The site presented a chemical problem common to loop surfaces: aromatic rings, small aliphatic side chains and polar groups lay side by side. A binder had to cover the greasy parts without leaving the polar ones short of hydrogen-bond partners. The target was a cupredoxin-family copper-binding protein from the Terrabacteria group, and the binder was a 63-residue minibinder.

Target sequence: MVLLAGCRAPAPTPTPQPSPTATLAPTPGPSPTAAPTSPPTPAPSAQQVSIEGFAFSPQTITVARGTTVVLTNKDAVPHTVTSDDSVFDSGSLAQGATYSYIFDQSGTFTYYCAFHPYMKGTVIVQ

Starting binder: QYKFKSKEDEIRYIITLILIDILKEAVENGADKSIARRIYIAIAMNAPEPVVERLKELKKLIQ

In silico complex, binder last:
């Protein structure tokens, strides 16, 4: 009777390895848990901005709505990420510290460092 | 020529330049680099824009 040929379970292993087909052990890629049919959901993406040399780099970025922007201070001196419209403010970021903000509204968002107001950046959200 | 927004900004610029020159000389004469980096941060904390390029050069000297 061949219908029971698969009754032999693949052992979950004397070795560490789980079953290959049932294993979701690795995180599947980013999901959208989206239905397969076509949501244009890019997974929430992350855009990096470096704070270094008394500047934001890139100085201007263009992102889709829902993008997370991650800013990292690489300078020895502290900096801030302070929005001109008071929508976000990282406070003081020591060297190596990061600040993340999710841009979910279309528009142009400018920001600066409160310690060095001549340091300016722009996020364009489409 | 850089145009300062106020007399206070011009004075802060001049003082910052003097501090940069003092720290540079100290480092060139063998000042402890760990101490020099801490002084660098104090000078740079609210540094006016016209000194930024000098600060970047000084940081290379201190490492």
């Amino acid at each position: 009777m061949v219908l029971l040929a698969g009754c032999r379970a693949p052992a979950p292993t004397p070795t560490p390895q789980p079953s290959p087909t049932a294993t979701l052990a690795p995180t599947p890629g980013p999901s959208p848990t989206a239905a397969p049919t076509s949501p244009p959901t890019p997974a929430p993406s992350a855009q990096q901005v470096s704070i270094e040399g008394f500047a934001f780099s890139p100085q201007t970025i263009t992102v889709a709505r829902g993008t997370t922007v991650v800013l990292t201070n690489k300078d020895a001196v502290p900096h801030t990420v302070t929005s001109d419209d008071s929508v976000f403010d990282s406070g003081s970021l020591a060297q190596g510290a990061t600040y993340s903000y999710i841009f979910d509204q279309s528009g142009t968002f400018t920001y600066y460092c409160a310690f060095h107001p001549y340091m300016k950046g722009t996020v364009i959200v489409q | 020529q850089y145009k300062f927004k106020s007399k206070e900004d011009e004075i802060r610029y001049i003082i910052t330049l003097i501090l940069i020159d003092i720290l540079k000389e100290a480092v060139e004469n063998g000042a402890d680099k760990s101490i020099a980096r801490r002084i660098y941060i104090a000078i740079a904390m609210n540094a006016p824009e016209p000194v930024v390029e000098r600060l970047k050069e000084l940081k290379k000297l201190i490492q």

None of these binders was made or assayed; all structures and binding effects were computed.

At the start, the binder's I41 and A44, on helix 2, rested on the target's V77, with I41 also reaching A76. The following loop placed M45 against the target's P78 and F115. The backbones of A44 and M45 hydrogen-bonded to the target's H116, and that of A47 to Y118. Helix 3 laid E49, V52 and L55 across the target's Y118 and F54. Each mutant was compared with the incumbent, the best design up to that point.

## Mutant 1: A47K

I'd call A47K a heavy loser for predicted binding. The binder's loop alanine had hydrogen-bonded through its backbone to the target's Y118, but with lysine no reliable complex emerged. Lysine has the same backbone groups, so its long, charged side chain probably did not fit here.

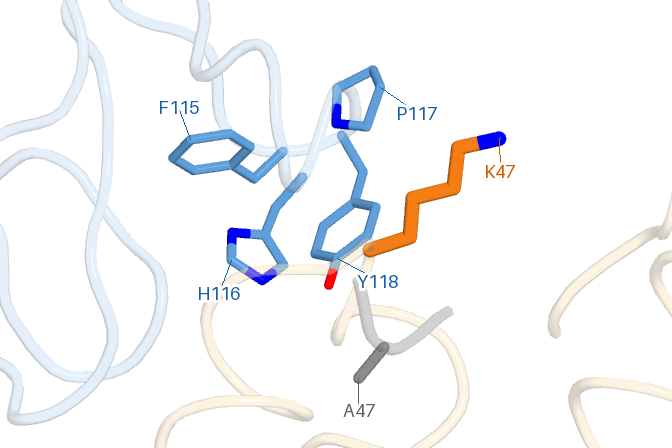
A47K overlaid on the incumbent's pose near target F115, H116, P117 and Y118, with the old side chain gray, the new one orange and the target's residues blue. Only one of the repeated predictions is pictured each time, with dashes for its possible hydrogen bonds; some don't hold up in repeat predictions, and the text doesn't count them.

## Mutant 2: L55I

The predicted effect of L55I on binding was negative. Both side chains lay against the target's F54, and the binder's R37 even gained a hydrogen bond to the target's Q95. The contacts did not explain the loss, although isoleucine, branched close to the backbone, generally suits a helix less well.

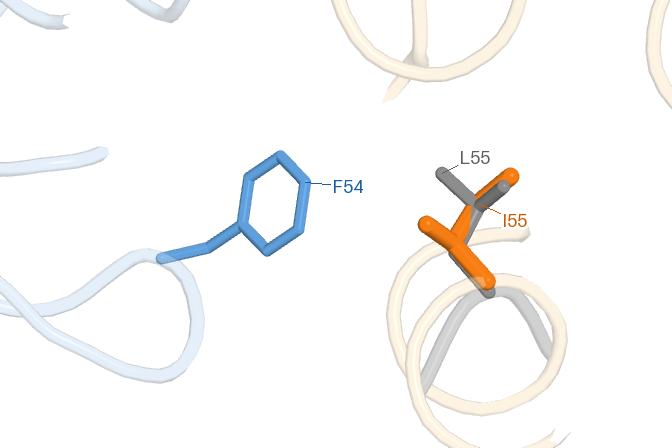
L55I beside target F54.

## Mutant 3: M45R

In the model, M45R rendered the binder far less sticky. The loop methionine had covered the target's P78 and F115 while its backbone bonded to H116. Arginine left the docking uncertain, plausibly because this nonpolar patch offered little to a charged group.

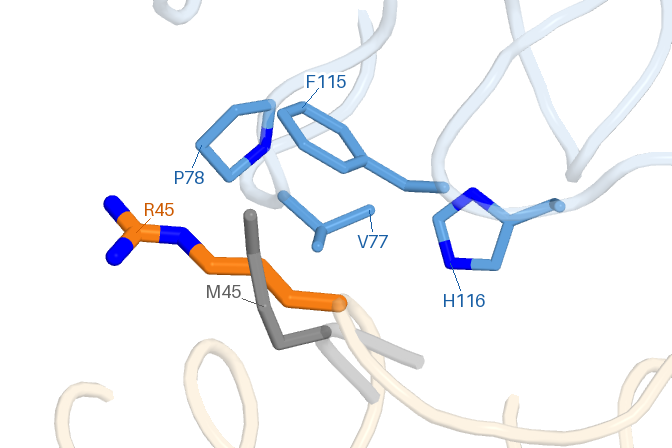
M45R overlaid on the incumbent's pose near target V77, P78, F115 and H116.

## Mutant 4: I41K+N46I

The I41K+N46I pair severely compromised predicted affinity. The binder's I41 had sat on the target's A76 and V77, whereas N46 only grazed F115 and H116. The mutant found no dependable placement. A charge on that greasy surface was the natural suspect, but neither replacement was tried alone.

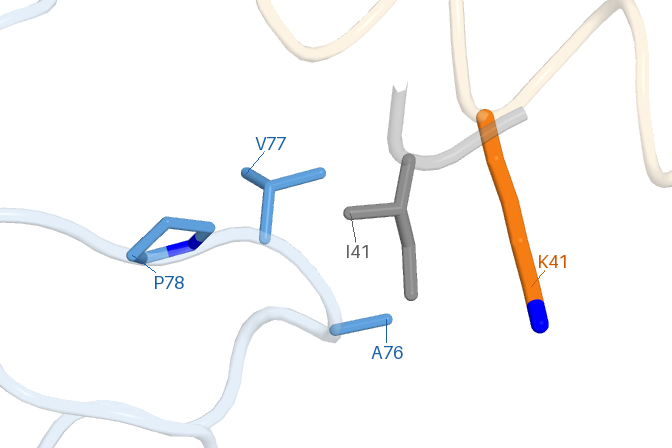
I41K near target A76, V77 and P78.

## Mutant 5: I41A+L55M

I'd rate I41A+L55M a major loss for computed binding, and its position on the target was unresolved. Alanine removed most of the side chain that had met the target's A76 and V77, while methionine put a more flexible chain where leucine had met F54. Either could have been responsible.

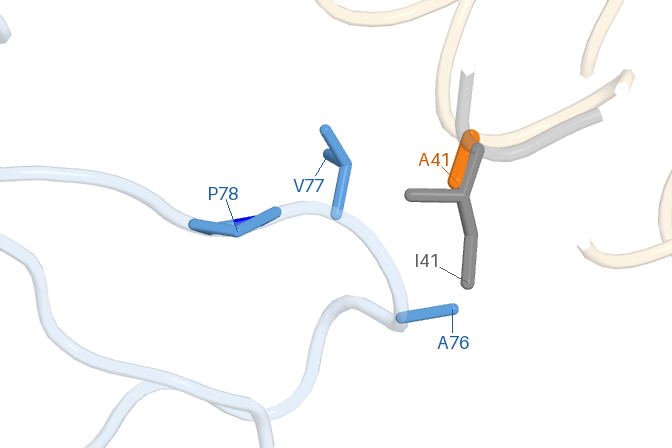
I41A overlaid on the incumbent's pose near target A76, V77 and P78.

## Mutant 6: A47P

The modelled effect of A47P on binding was strongly negative, with no credible docking. Proline lacks an amide hydrogen and restricts the backbone, which may have disturbed the loop's bond to the target's Y118. Together with lysine, it suggested that this position needed a small, unconstraining residue.

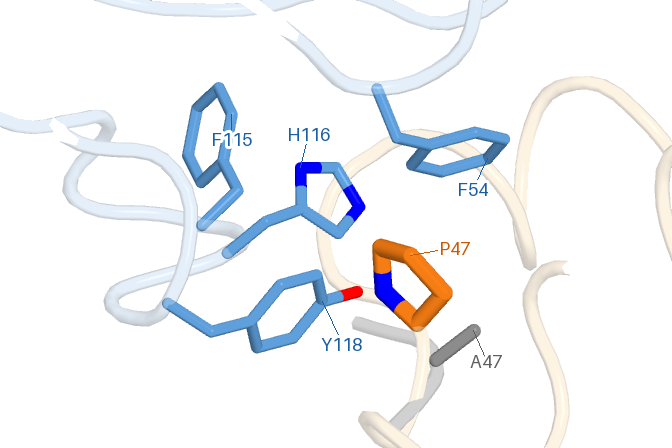
A47P overlaid on the incumbent's pose near target F54, F115, H116 and Y118.

## Mutant 7: K56Y

K56Y made the binder much less sticky in the prediction. The helix 3 lysine had only brushed the target's G53, yet tyrosine gave no well-defined complex. So light a contact hardly explained this, though a rigid ring may have been awkward beside the target's backbone.

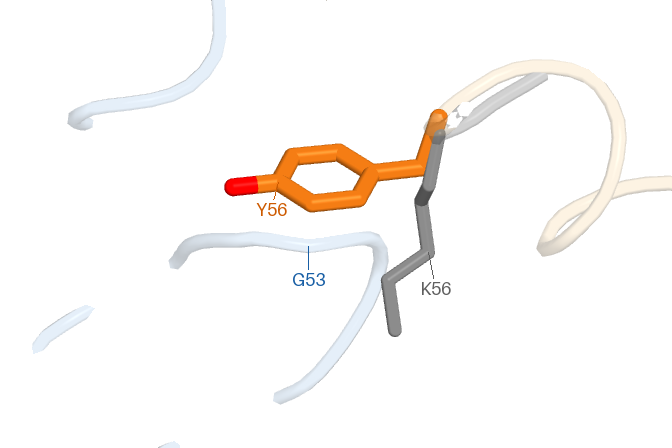
K56Y overlaid on the incumbent's pose near target G53.

## Mutant 8: M45F+E49D

M45F+E49D sharply reduced expected affinity and left the binding mode in doubt. Phenylalanine was stiffer than the methionine on the target's P78 and F115, and aspartate was shorter than the glutamate that had lain along Y118. Their effects could not be separated, and the starting design remained the incumbent.

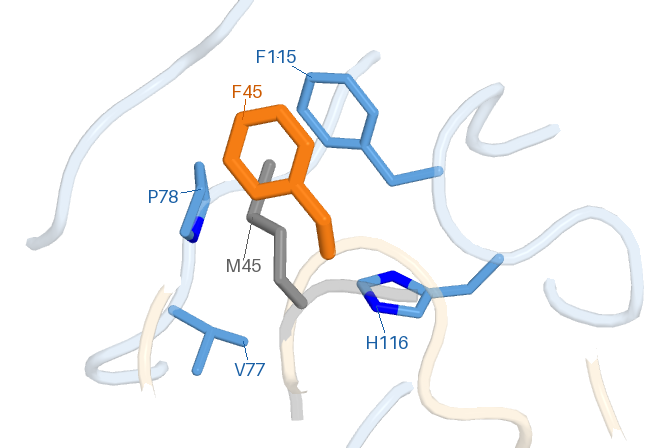
M45F near target V77, P78, F115 and H116.

## Mutant 9: P48M

I'd call P48M a big winner for predicted binding. Old and new side chains alike only skimmed the target's Y118, but the backbone of the binder's N46 gained a hydrogen bond to the target's H116. Removing proline's ring may have let the loop settle differently. This mutant became the incumbent.

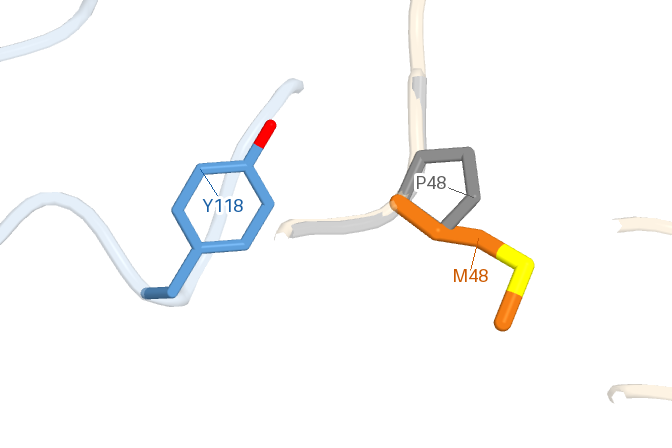
P48M beside target Y118.

## Mutant 10: K56H

The effect of K56H on computed binding was negative. In the new incumbent, the binder's K56 rested on the target's G53, and histidine reached F54 as well. However, the backbone bond to the target's H116 shifted from the binder's N46 to M45. As with tyrosine, a ring seemed less suitable than a flexible chain.

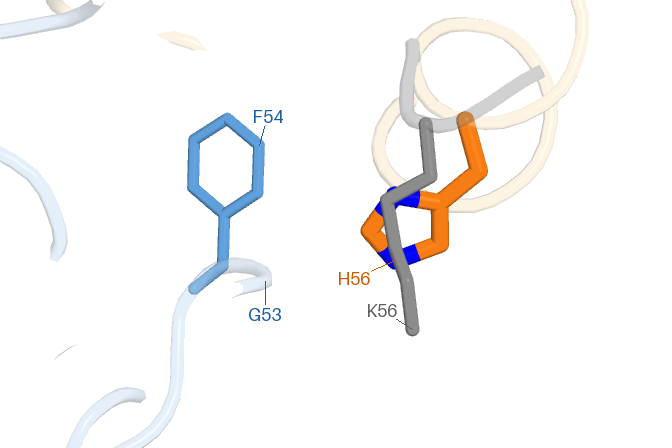
K56H near target G53 and F54.

## Mutant 11: D9E+R37K

D9E+R37K rendered the modelled binder stickier, and both replacements were carried forward. Position 9, on helix 1, had no lasting target contact before or after. R37 on helix 2 had none either, but lysine hydrogen-bonded to the target's Q95, and the binder's K59 came to rest on A76. This pointed toward K37 without isolating it.

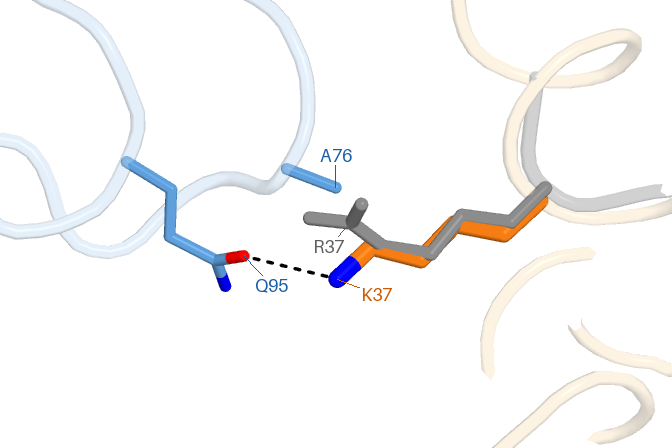
R37K near target A76 and Q95.

## Mutant 12: K59E

The K59E replacement boosted predicted affinity and joined the incumbent. The helix 3 glutamate kept lysine's packing on the target's A76 and added a hydrogen bond to that residue's backbone, which a carboxylate can accept from an amide. The binder's Y40 also gained contact with A76. These gains apparently outweighed repulsion from the target's nearby D75.

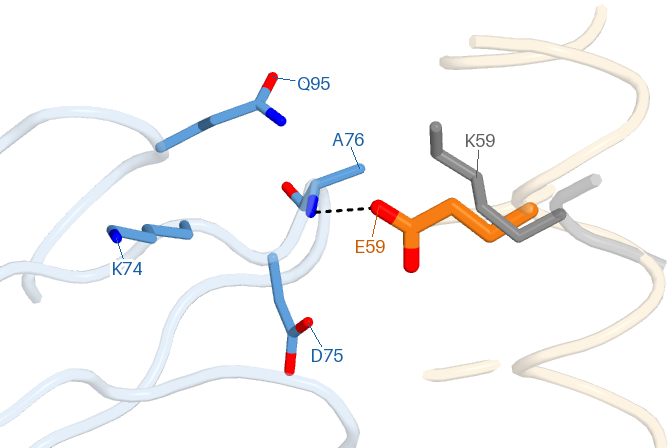
K59E near target K74, D75, A76 and Q95.

## Mutant 13: K7P+M48P

I'd count K7P+M48P as a serious loss for predicted binding. Position 48 still only skimmed the target's Y118, but restoring proline coincided with loss of the bond from the binder's N46 to the target's H116, mirroring P48M. Position 7 had no steady target contact in either form, though proline could also have strained helix 1.

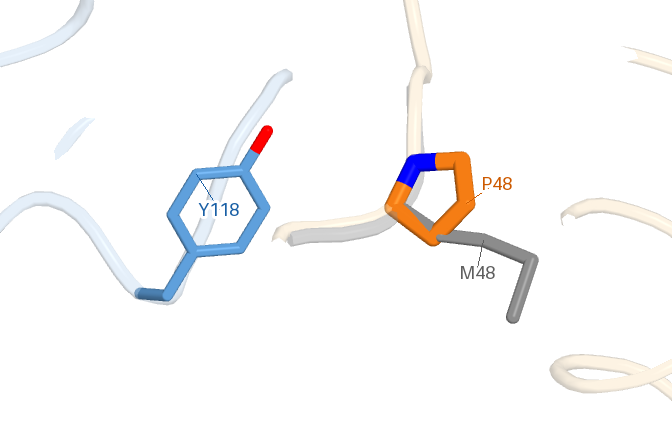
M48P beside target Y118.

## Mutant 14: I41V

The expected effect of I41V on binding was about neutral, and the incumbent kept isoleucine. Valine, one carbon smaller, still covered the target's A76 and V77. A branched, nonpolar side chain of either size appeared sufficient.

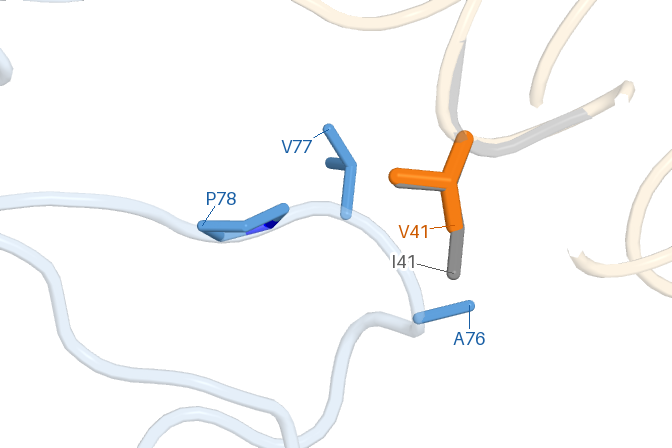
I41V near target A76, V77 and P78, with the old binder overlaid on the new pose.

## Mutant 15: M45D

M45D left the binder less sticky in the model. Aspartate gave up methionine's packing on the target's P78 and F115 and only grazed V77 and H116. The binder's N46 picked up contact with F115, evidently without making up the difference. As with arginine, charge seemed a poor match for this patch.

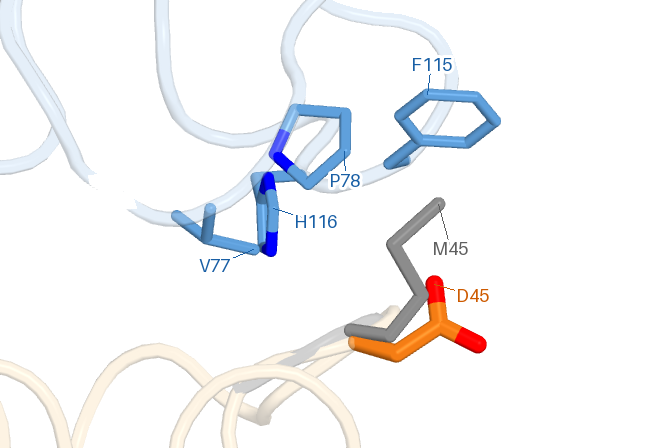
M45D near target V77, P78, F115 and H116.

## Mutant 16: Y40K

Y40K badly compromised predicted affinity. The helix 2 tyrosine had leaned on the target's A76, and lysine yielded no trustworthy complex. The ring may have supplied a broad packing surface, or helped hold the binder's helices together.

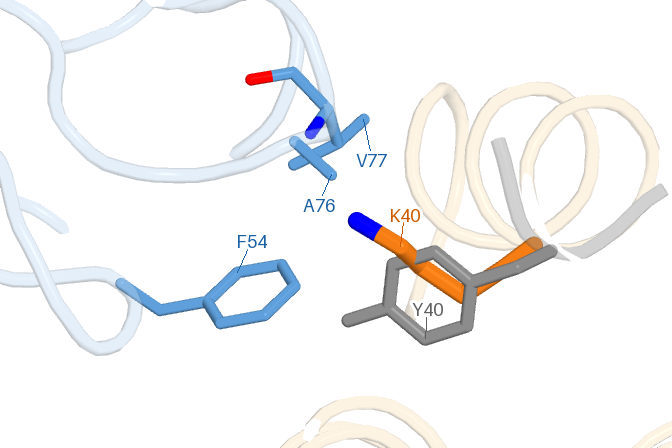
Y40K overlaid on the incumbent's pose near target F54, A76 and V77.

## What the predictions favored

The best design overall carried D9E+R37K+P48M+K59E. Its interface was modelled with confidence, and its predicted binding was far better than that of the starting design.

Final binder: QYKFKSKEEEIRYIITLILIDILKEAVENGADKSIAKRIYIAIAMNAMEPVVERLKELEKLIQ

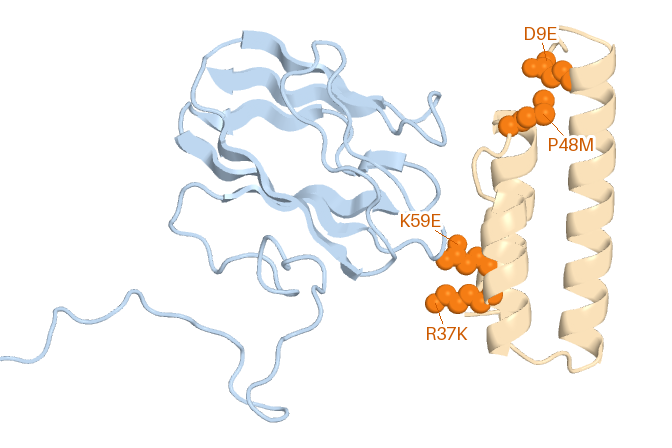
The final complex, with the target pale blue, the binder pale orange and the side chains changed from the start as orange spheres.

The predictions favored nonpolar cover for the target's A76, V77, P78 and F115: tyrosine at binder position 40, isoleucine or valine at 41, and methionine at 45. On helix 3, leucine was preferred to isoleucine at 55 against the target's F54, and lysine to a ring at 56 beside G53. The binder's E49 and V52 covered Y118, although neither was varied alone.

The binder's loop contributed largely through its backbone, with A44 and N46 bonding to the target's H116 and A47 to Y118. It fared best with alanine at 47 and methionine at 48. At the polar edge, the models favored glutamate at 59 for the target's A76 backbone and, less certainly, lysine at 37 for Q95. The main things to avoid were proline at 47 or 48, lysine at 40 or 47, rings at 56, and either sign of charge at 45.